# Reading a nanobody interface on a Trichuris assembly factor

The binder covers a patch of helices and adjoining loops where hydrophobic side chains lie among polar ones. This surface belongs to mitochondrial succinate dehydrogenase assembly factor 2 from Trichuris, and the binder is a 114-residue nanobody. All structures and binding outcomes here come from computation, and none is measured.

Target sequence: MHSKILSAVPRLVNLTSWRSCAQFTIPTRKAVPKDETLEVKRARLLYQSKKRGILENGILLGNFFSAYGSQLSPDQLATYDDLVNGGYPEWDLYYWICGLRPVPEEIKSDVLQMITVFVQGFRKKM

Starting binder: QVQLVETGGGLVQPGGSLRLSCTASGFSSTILFATWYRQAPGKQRELVAVILVDIDESNYTDSVRGRFTISRDNTKNMVYLQMNSLKPEDTAVYYCNVQGVSSWGQGTQVTVSS

Predicted structure:
Amino acid sequence: MHSKILSAVPRLVNLTSWRSCAQFTIPTRKAVPKDETLEVKRARLLYQSKKRGILENGILLGNFFSAYGSQLSPDQLATYDDLVNGGYPEWDLYYWICGLRPVPEEIKSDVLQMITVFVQGFRKKM
Amino acid sequence: QVQLVETGGGLVQPGGSLRLSCTASGFSSTILFATWYRQAPGKQRELVAVILVDIDESNYTDSVRGRFTISRDNTKNMVYLQMNSLKPEDTAVYYCNVQGVSSWGQGTQVTVSS
């Protein structure tokens, strides 16, 4: 094992296990229901936010969406949906929302920044 | 219907400062979150700054971090963007938005040029 790998990824066991699982079983992007109302979409996204592949994301995204999900515009809800259902490895999502890794240009959004700001405040309370 | 009005833009030299203001008239709720965006000619609208008002936390796109500060005055339904150390790359029309608003204001032009 190279020391660089150990020092760069302190959560190696979780990251490695999750990445293997996520890559092997990368979820097919769920079809967006054609006639889904905004209220049904918000309820679905709340459930999906709480039920993540790693506990950390369920806590962070679940609390974010509980606090702000009702105030997101239809476009922001679509952006959030794309983020949480886009098939990204859960640990990459974790590092992005925690601001611990650069966010890829193609997924940058106001919604992702709002989540990052929320996580900043959430972690300060701990 | 909520109307977003951006003011405070202008022409400044590199290294100068501007303070943008955003008024959300007709908005009866307390502002929970607000954003600033900008759009340069021929480019897509890009995010500049976000504030979550209830927890008083903010963040910025990398190109403005340390130079711009987003803030608010909830007693007046106002949001601000303090822009310091302005660069020619900051030249754009600046727009604000607040939670629940799907429309855009006219924006305010910022031009940084020698």

Numbering runs sequentially along each chain and follows no antibody scheme. Each candidate changes the binder and is compared with the parent sequence, the best design so far.

## Candidate 1

Q: Phe33 in CDR1 rests against target Tyr68, Gln71, Leu72 and Met114. How does changing phenylalanine 33 to tyrosine affect recognition of the target?

A: Predicted recognition suffers badly, and no reliable pose emerges. The added hydroxyl may be hard to accommodate in this version of the binder. The parent sequence stays.

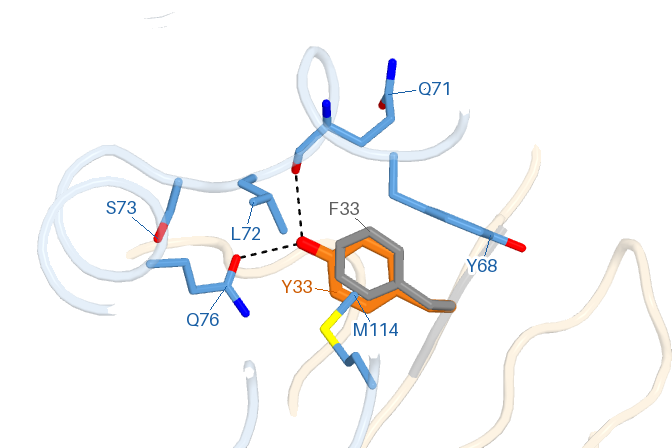
Phenylalanine 33 to tyrosine near target Tyr68, Gln71, Leu72 and Met114, with the old side chain gray, the new one orange and target residues blue. Only one of the repeated predictions is pictured each time, with dashes for its possible hydrogen bonds; the text follows the consensus of the predictions, so the two can differ.

## Candidate 2

Q: In CDR2, Glu57 hydrogen-bonds to target Gln120, touches Gly121 and forms a salt bridge with Lys124. The Ser58 backbone also bonds to Gln120. Would you expect glutamate 57 to leucine, with serine 58 to alanine, to destabilise the complex?

A: No, the complex is predicted to be stabilised, and both changes carry forward. Leu57 packs against Gln120, while Ala58 grazes target Val117. Binder Asn59 moves its hydrogen bond from Gln120 to target Gln113. Exposed polar bonds compete with water, so nonpolar packing may be worth more here.

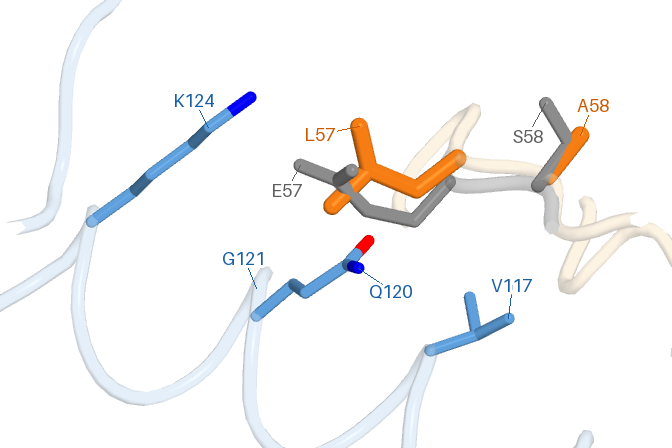
Glutamate 57 to leucine and serine 58 to alanine beside target Val117, Gln120 and Lys124.

## Candidate 3

Q: Gln99 in CDR3 leans on target Gln71. Does glutamine 99 to asparagine strengthen the binder's hold?

A: Yes, predicted binding strengthens, and the change is kept. The shorter amide still touches Gln71. Elsewhere, binder Leu57 shifts to target Val117, and binder Asn59 adds a bond to the backbone of target Gln113, suggesting that the nanobody settles differently.

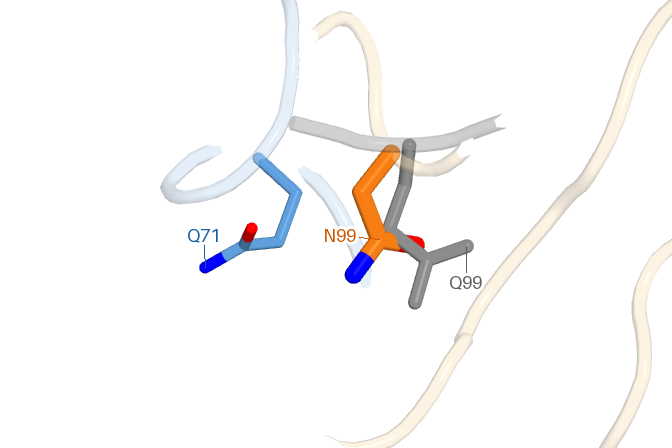
Glutamine 99 to asparagine beside target Gln71.

## Candidate 4

Q: Leu32 in CDR1 touches target Tyr68 and Gln71. Leu52 in CDR2 nestles among target Tyr68, Met114, Val117 and Phe118, and Ile55 skims the last two. What happens to recognition with leucine 32 to isoleucine, leucine 52 to lysine and isoleucine 55 to leucine?

A: Modelled recognition falls sharply, with no dependable pose, so the changes are dropped. Burying lysine's charge in a hydrophobic cluster is a plausible cause, though it is not tested alone.

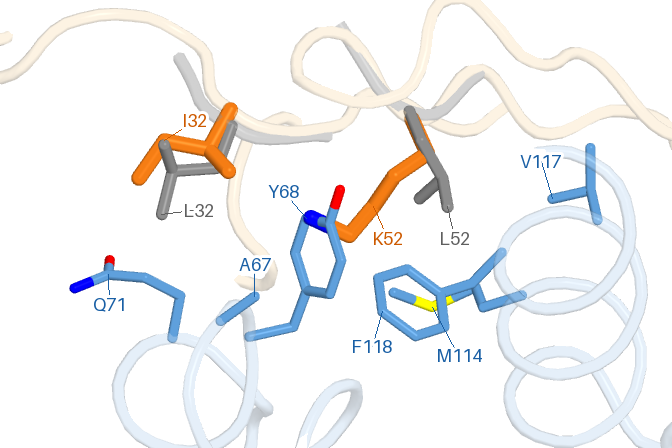
Leucine 52 to lysine and leucine 32 to isoleucine, overlaid on the parent's pose near target Tyr68, Gln71, Met114 and Phe118.

## Candidate 5

Q: Leu57 lies against target Val117, and Gly100 in CDR3 brushes target Gln71, Ser73 and Gln76. Would leucine 57 to proline, with glycine 100 to glutamate, destabilise the complex?

A: Yes, severe destabilisation is predicted, and the binder cannot be placed confidently. Proline restricts the backbone, while glutamate adds bulk and charge where there was no side chain. Either could be responsible, and neither is kept.

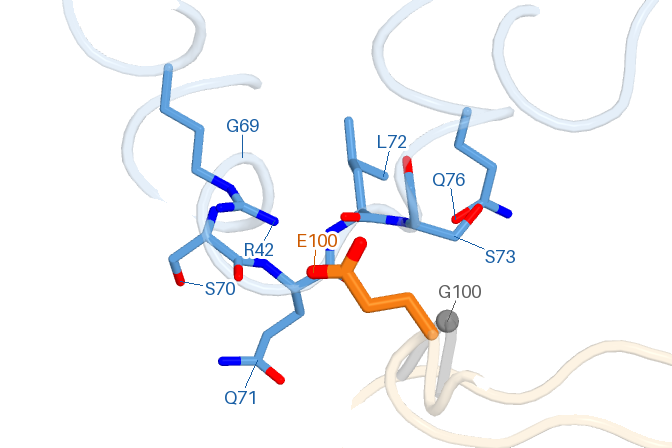
Glycine 100 to glutamate, overlaid on the parent's pose near target Gln71, Ser73 and Gln76.

## Candidate 6

Q: Leu32 contacts target Tyr68 and Gln71, Phe33 contacts Gln71, Leu72 and Met114, and Ile55 skims Val117 and Phe118. Do leucine 32 to serine, phenylalanine 33 to isoleucine and isoleucine 55 to arginine tighten the hold?

A: No, predicted binding stays roughly where it was, and the parent sequence stands. Ser32 keeps Gln71, Ile33 meets Tyr68, Gln71 and Met114, and Arg55 packs on Phe118. New hydrogen bonds from binder Asn99 and Gly100 to Gln71 may offset the smaller CDR1 side chains.

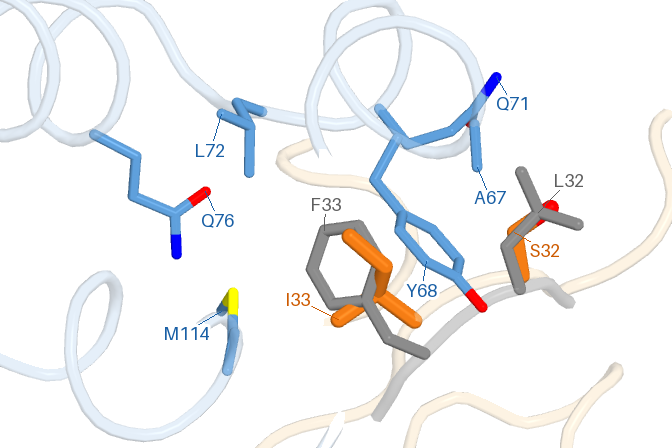
Phenylalanine 33 to isoleucine and leucine 32 to serine near target Tyr68, Gln71 and Met114.

## Candidate 7

Q: Leu52 sits in the target's hydrophobic cluster, Leu57 touches target Val117, and Ala58 grazes it. How does recognition respond to leucine 52 to phenylalanine, leucine 57 to tyrosine and alanine 58 to leucine?

A: It is predicted to suffer greatly, and no trustworthy pose appears. Every replacement is larger, so together they may crowd CDR2 against the helix. All are discarded.

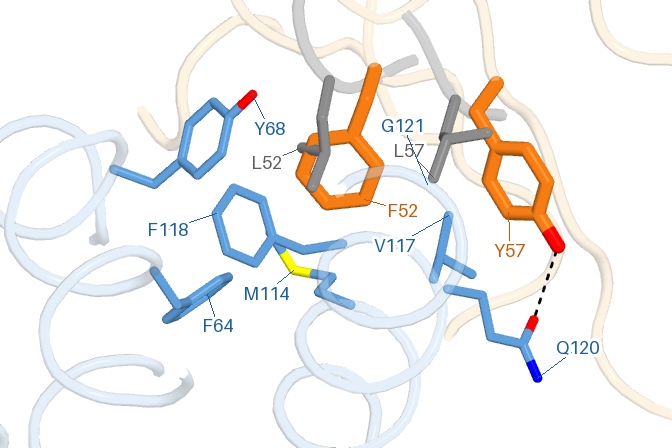
Leucine 52 to phenylalanine and leucine 57 to tyrosine near target Tyr68, Val117, Phe118 and Gln120.

## Candidate 8

Q: Phe33 packs against target Gln71, Leu72 and Met114. Would you expect phenylalanine 33 to methionine to destabilise the complex?

A: Yes, the modelled complex is far less stable, and Phe33 stays. Met33 retains Gln71 and Met114 but misses Leu72. Binder Leu32 also loses target Tyr68, and binder Val50 loses Gln113 and Met114. A flexible chain may support the surrounding packing less well than a ring or branched side chain.

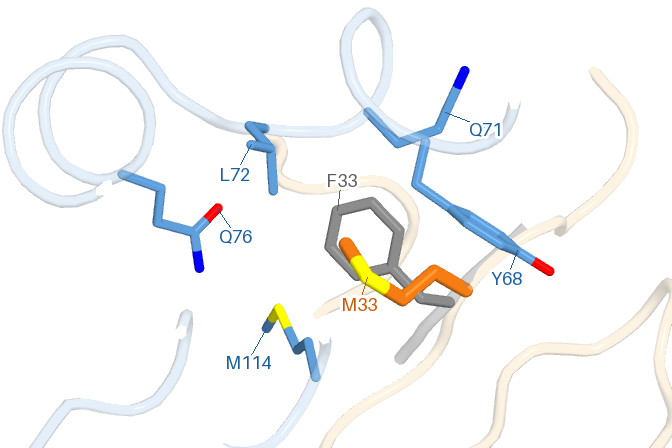
Phenylalanine 33 to methionine near target Gln71, Leu72 and Met114.

## Candidate 9

Q: Ile55 lightly touches target Val117 and Phe118. Asn59, also in CDR2, bonds to the side chain and backbone of target Gln113 and packs on Val117. Do isoleucine 55 to leucine and asparagine 59 to proline strengthen the hold?

A: No, predicted binding is much weaker, without a credible pose, and the pair is rejected. Proline cannot donate hydrogen bonds and may distort the strand, making it the likelier suspect.

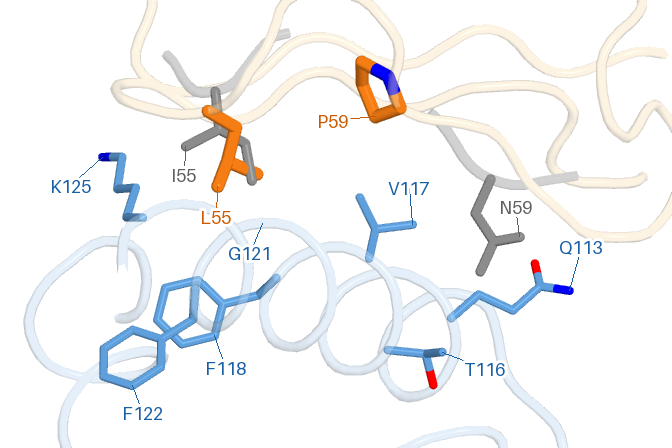
Isoleucine 55 to leucine and asparagine 59 to proline near target Gln113, Val117 and Phe118.

## Candidate 10

Q: Leu57 rests on target Val117. Can you tell what leucine 57 to phenylalanine does to recognition?

A: Computed recognition drops steeply, and the pose becomes uncertain, so leucine stays. This change stands alone, suggesting that a bulky ring fits poorly here even though it is hydrophobic.

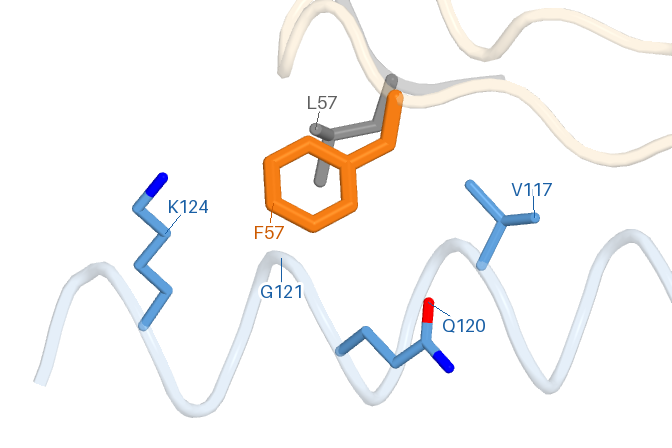
Leucine 57 to phenylalanine near target Val117, Gln120 and Gly121.

## Candidate 11

Q: Leu32 touches target Tyr68 and Gln71, Phe33 touches Gln71, Leu72 and Met114, and Asn59 bonds to Gln113 beside Val117. Would leucine 32 to valine, phenylalanine 33 to tyrosine and asparagine 59 to serine destabilise the complex?

A: No, stabilisation is predicted, and this becomes the parent sequence. Tyr33 hydrogen-bonds to target Gln76 and the Gln71 backbone while packing on Gln71 and Met114. Val32 keeps its predecessor's partners, and Ser59 still bonds to Gln113 and touches Val117.

The same tyrosine fares poorly in candidate 1. Its smaller neighbour or the other accumulated changes may now let the hydroxyl find partners, but no change can take sole credit.

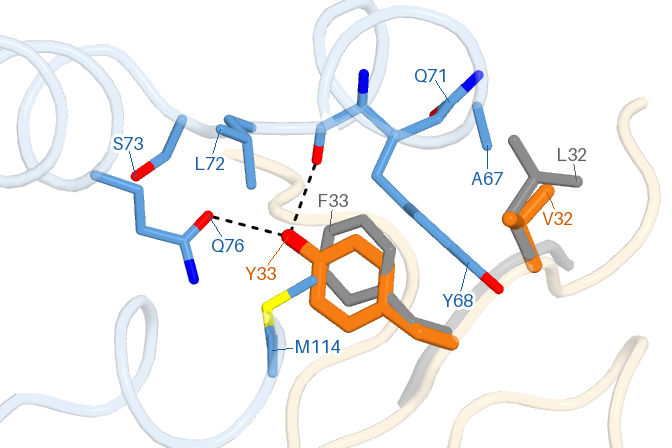
Phenylalanine 33 to tyrosine and leucine 32 to valine near target Tyr68, Gln71, Gln76 and Met114.

## Candidate 12

Q: Ser29 in CDR1 has no lasting contact with the target. Does serine 29 to aspartate strengthen the hold?

A: No, predicted binding is about the same. Asp29 also makes no steady contact, so its charge probably faces solvent. The parent sequence remains.

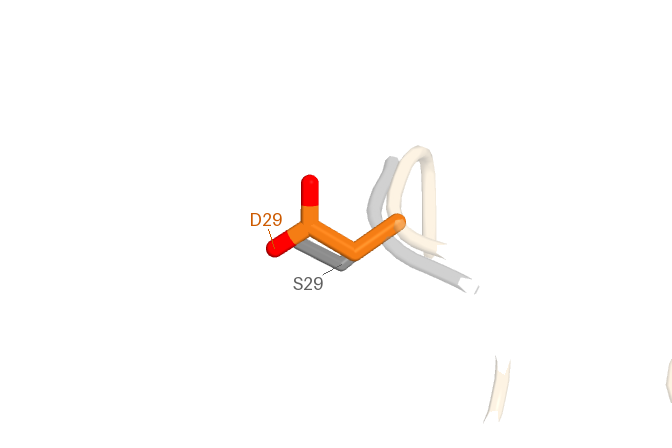
Serine 29 to aspartate, with no target residue close enough to draw.

## Candidate 13

Q: Leu52 contacts target Tyr68, Met114, Val117 and Phe118, while Ser59 bonds to Gln113 and touches Val117. How do leucine 52 to methionine and serine 59 to arginine affect recognition?

A: Predicted recognition is far poorer, and neither is kept. Arg59 retains the Gln113 bond and reaches target Thr116, but Met52 loses Phe118 and binder Val50 leaves Gln113. Looser hydrophobic packing may outweigh arginine's extra reach.

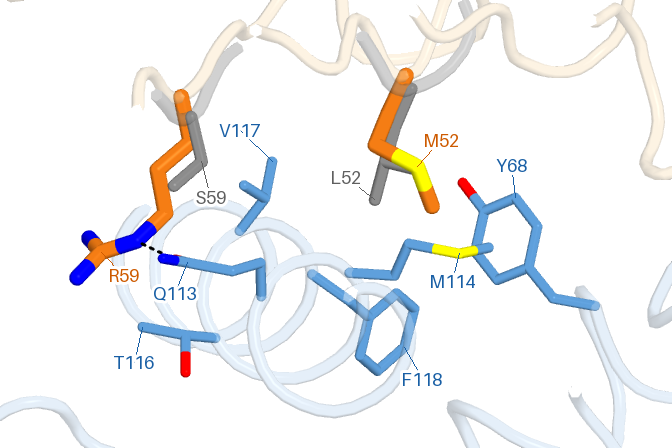
Leucine 52 to methionine and serine 59 to arginine near target Gln113, Thr116 and Phe118.

## Candidate 14

Q: Val32 touches target Tyr68 and Gln71, Asp54 in CDR2 grazes Tyr68, and Ser59 bonds to Gln113. Would you expect valine 32 to leucine, aspartate 54 to proline and serine 59 to asparagine to destabilise the complex?

A: Yes, the model predicts a large loss of stability, so the parent sequence stays. Leu32 and Pro54 keep the same partners, Asn59 regains the Gln113 backbone bond, and binder Val53 gains a backbone bond to Tyr68. These contacts do not explain the loss. Proline may strain the loop, or Tyr33 may depend on the reversed changes.

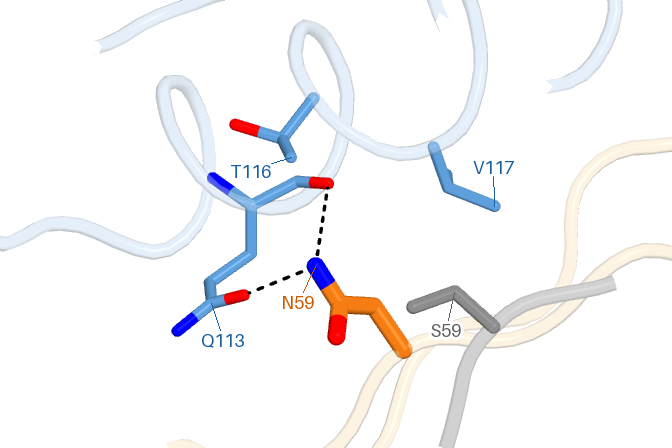
Serine 59 to asparagine near target Gln113, Thr116 and Val117.

## Candidate 15

Q: Val32 meets target Tyr68 and Gln71, Leu52 fills the hydrophobic cluster, and Leu57 now rests on target Gln120. Do valine 32 to alanine, leucine 52 to phenylalanine and leucine 57 to phenylalanine strengthen the hold?

A: No, expected binding is far weaker, with no convincing pose, and all are dropped. The result echoes the CDR2 rings of candidates 7 and 10, though alanine may also cost packing.

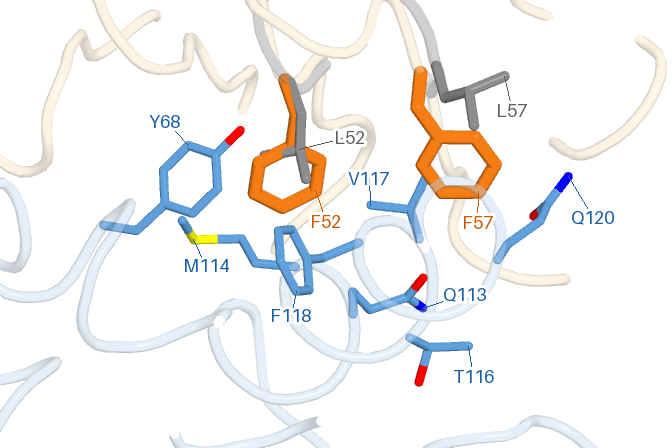
Leucines 52 and 57 to phenylalanine, overlaid on the parent's pose near target Tyr68, Val117, Phe118 and Gln120.

## Candidate 16

Q: Leu52 touches target Tyr68, Met114, Val117 and Phe118. What does leucine 52 to isoleucine do to recognition?

A: Predicted recognition suffers heavily, so Leu52 stays. Ile52 misses Met114, and binder Asn99 loses target Gln71. A new salt bridge between binder Asp62 and target Lys108 does not make up the difference. The isomers branch at different carbons, so shape seems to matter beyond hydrophobicity.

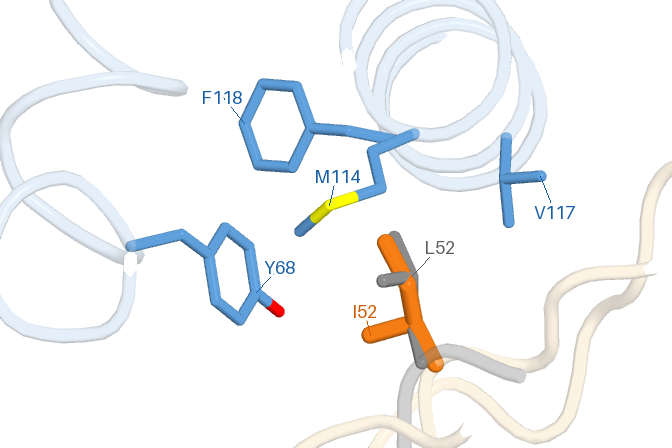
Leucine 52 to isoleucine among target Tyr68, Met114, Val117 and Phe118.

## Candidate 17

Q: Tyr33 bonds to target Gln71 and Gln76, Asp54 grazes Tyr68, and Leu57 touches Gln120. Would tyrosine 33 to phenylalanine, aspartate 54 to threonine and leucine 57 to isoleucine destabilise the complex?

A: Yes, strong destabilisation is predicted, and the changes are set aside. Phe33 regains target Leu72 but gives up the hydroxyl's bonds. Thr54 bonds to Tyr68, Ile57 moves to Val117, and binder Asn99 bonds to Gln71. The lost hydroxyl plausibly contributes, though its effect is not isolated.

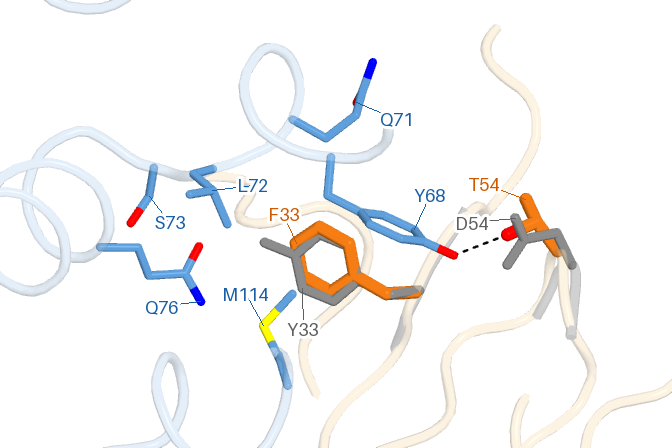
Tyrosine 33 to phenylalanine and aspartate 54 to threonine near target Tyr68, Gln71, Leu72 and Gln76.

## What the target asks of a binder

Candidate 11 is the best overall, with a confidently modelled interface and predicted binding far better than at the start. It carries Val32, Tyr33, Leu57, Ala58, Ser59 and Asn99.

Final binder: QVQLVETGGGLVQPGGSLRLSCTASGFSSTIVYATWYRQAPGKQRELVAVILVDIDLASYTDSVRGRFTISRDNTKNMVYLQMNSLKPEDTAVYYCNVNGVSSWGQGTQVTVSS

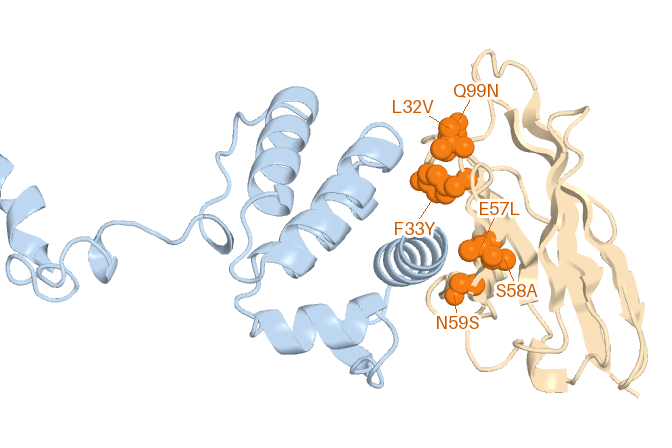
The final complex, with the target pale blue, the binder pale orange and side chains that differ from the start as orange spheres.

The predictions favor leucine at binder position 52, fitted among target Tyr68, Met114, Val117 and Phe118. In CDR1 they favor compact Val32 beside Tyr33, whose hydroxyl finds target Gln71 and Gln76, although tyrosine's benefit depends on the surrounding sequence. A short amide at 99 also suits Gln71.

Along the target helix, they favor Leu57 with small Ala58, and a small hydrogen-bonding residue at 59 facing Gln113. Binder Val50 also touches Gln113, while framework Tyr37 and Leu47 engage target Asp110, but these positions are untested.

The predictions argue against replacing Leu52, putting a ring at 57 or placing methionine at 33. Every candidate with a new CDR2 proline also fares poorly, though always alongside other changes. On this surface, the shape of a side chain appears to matter more than simply adding contacts.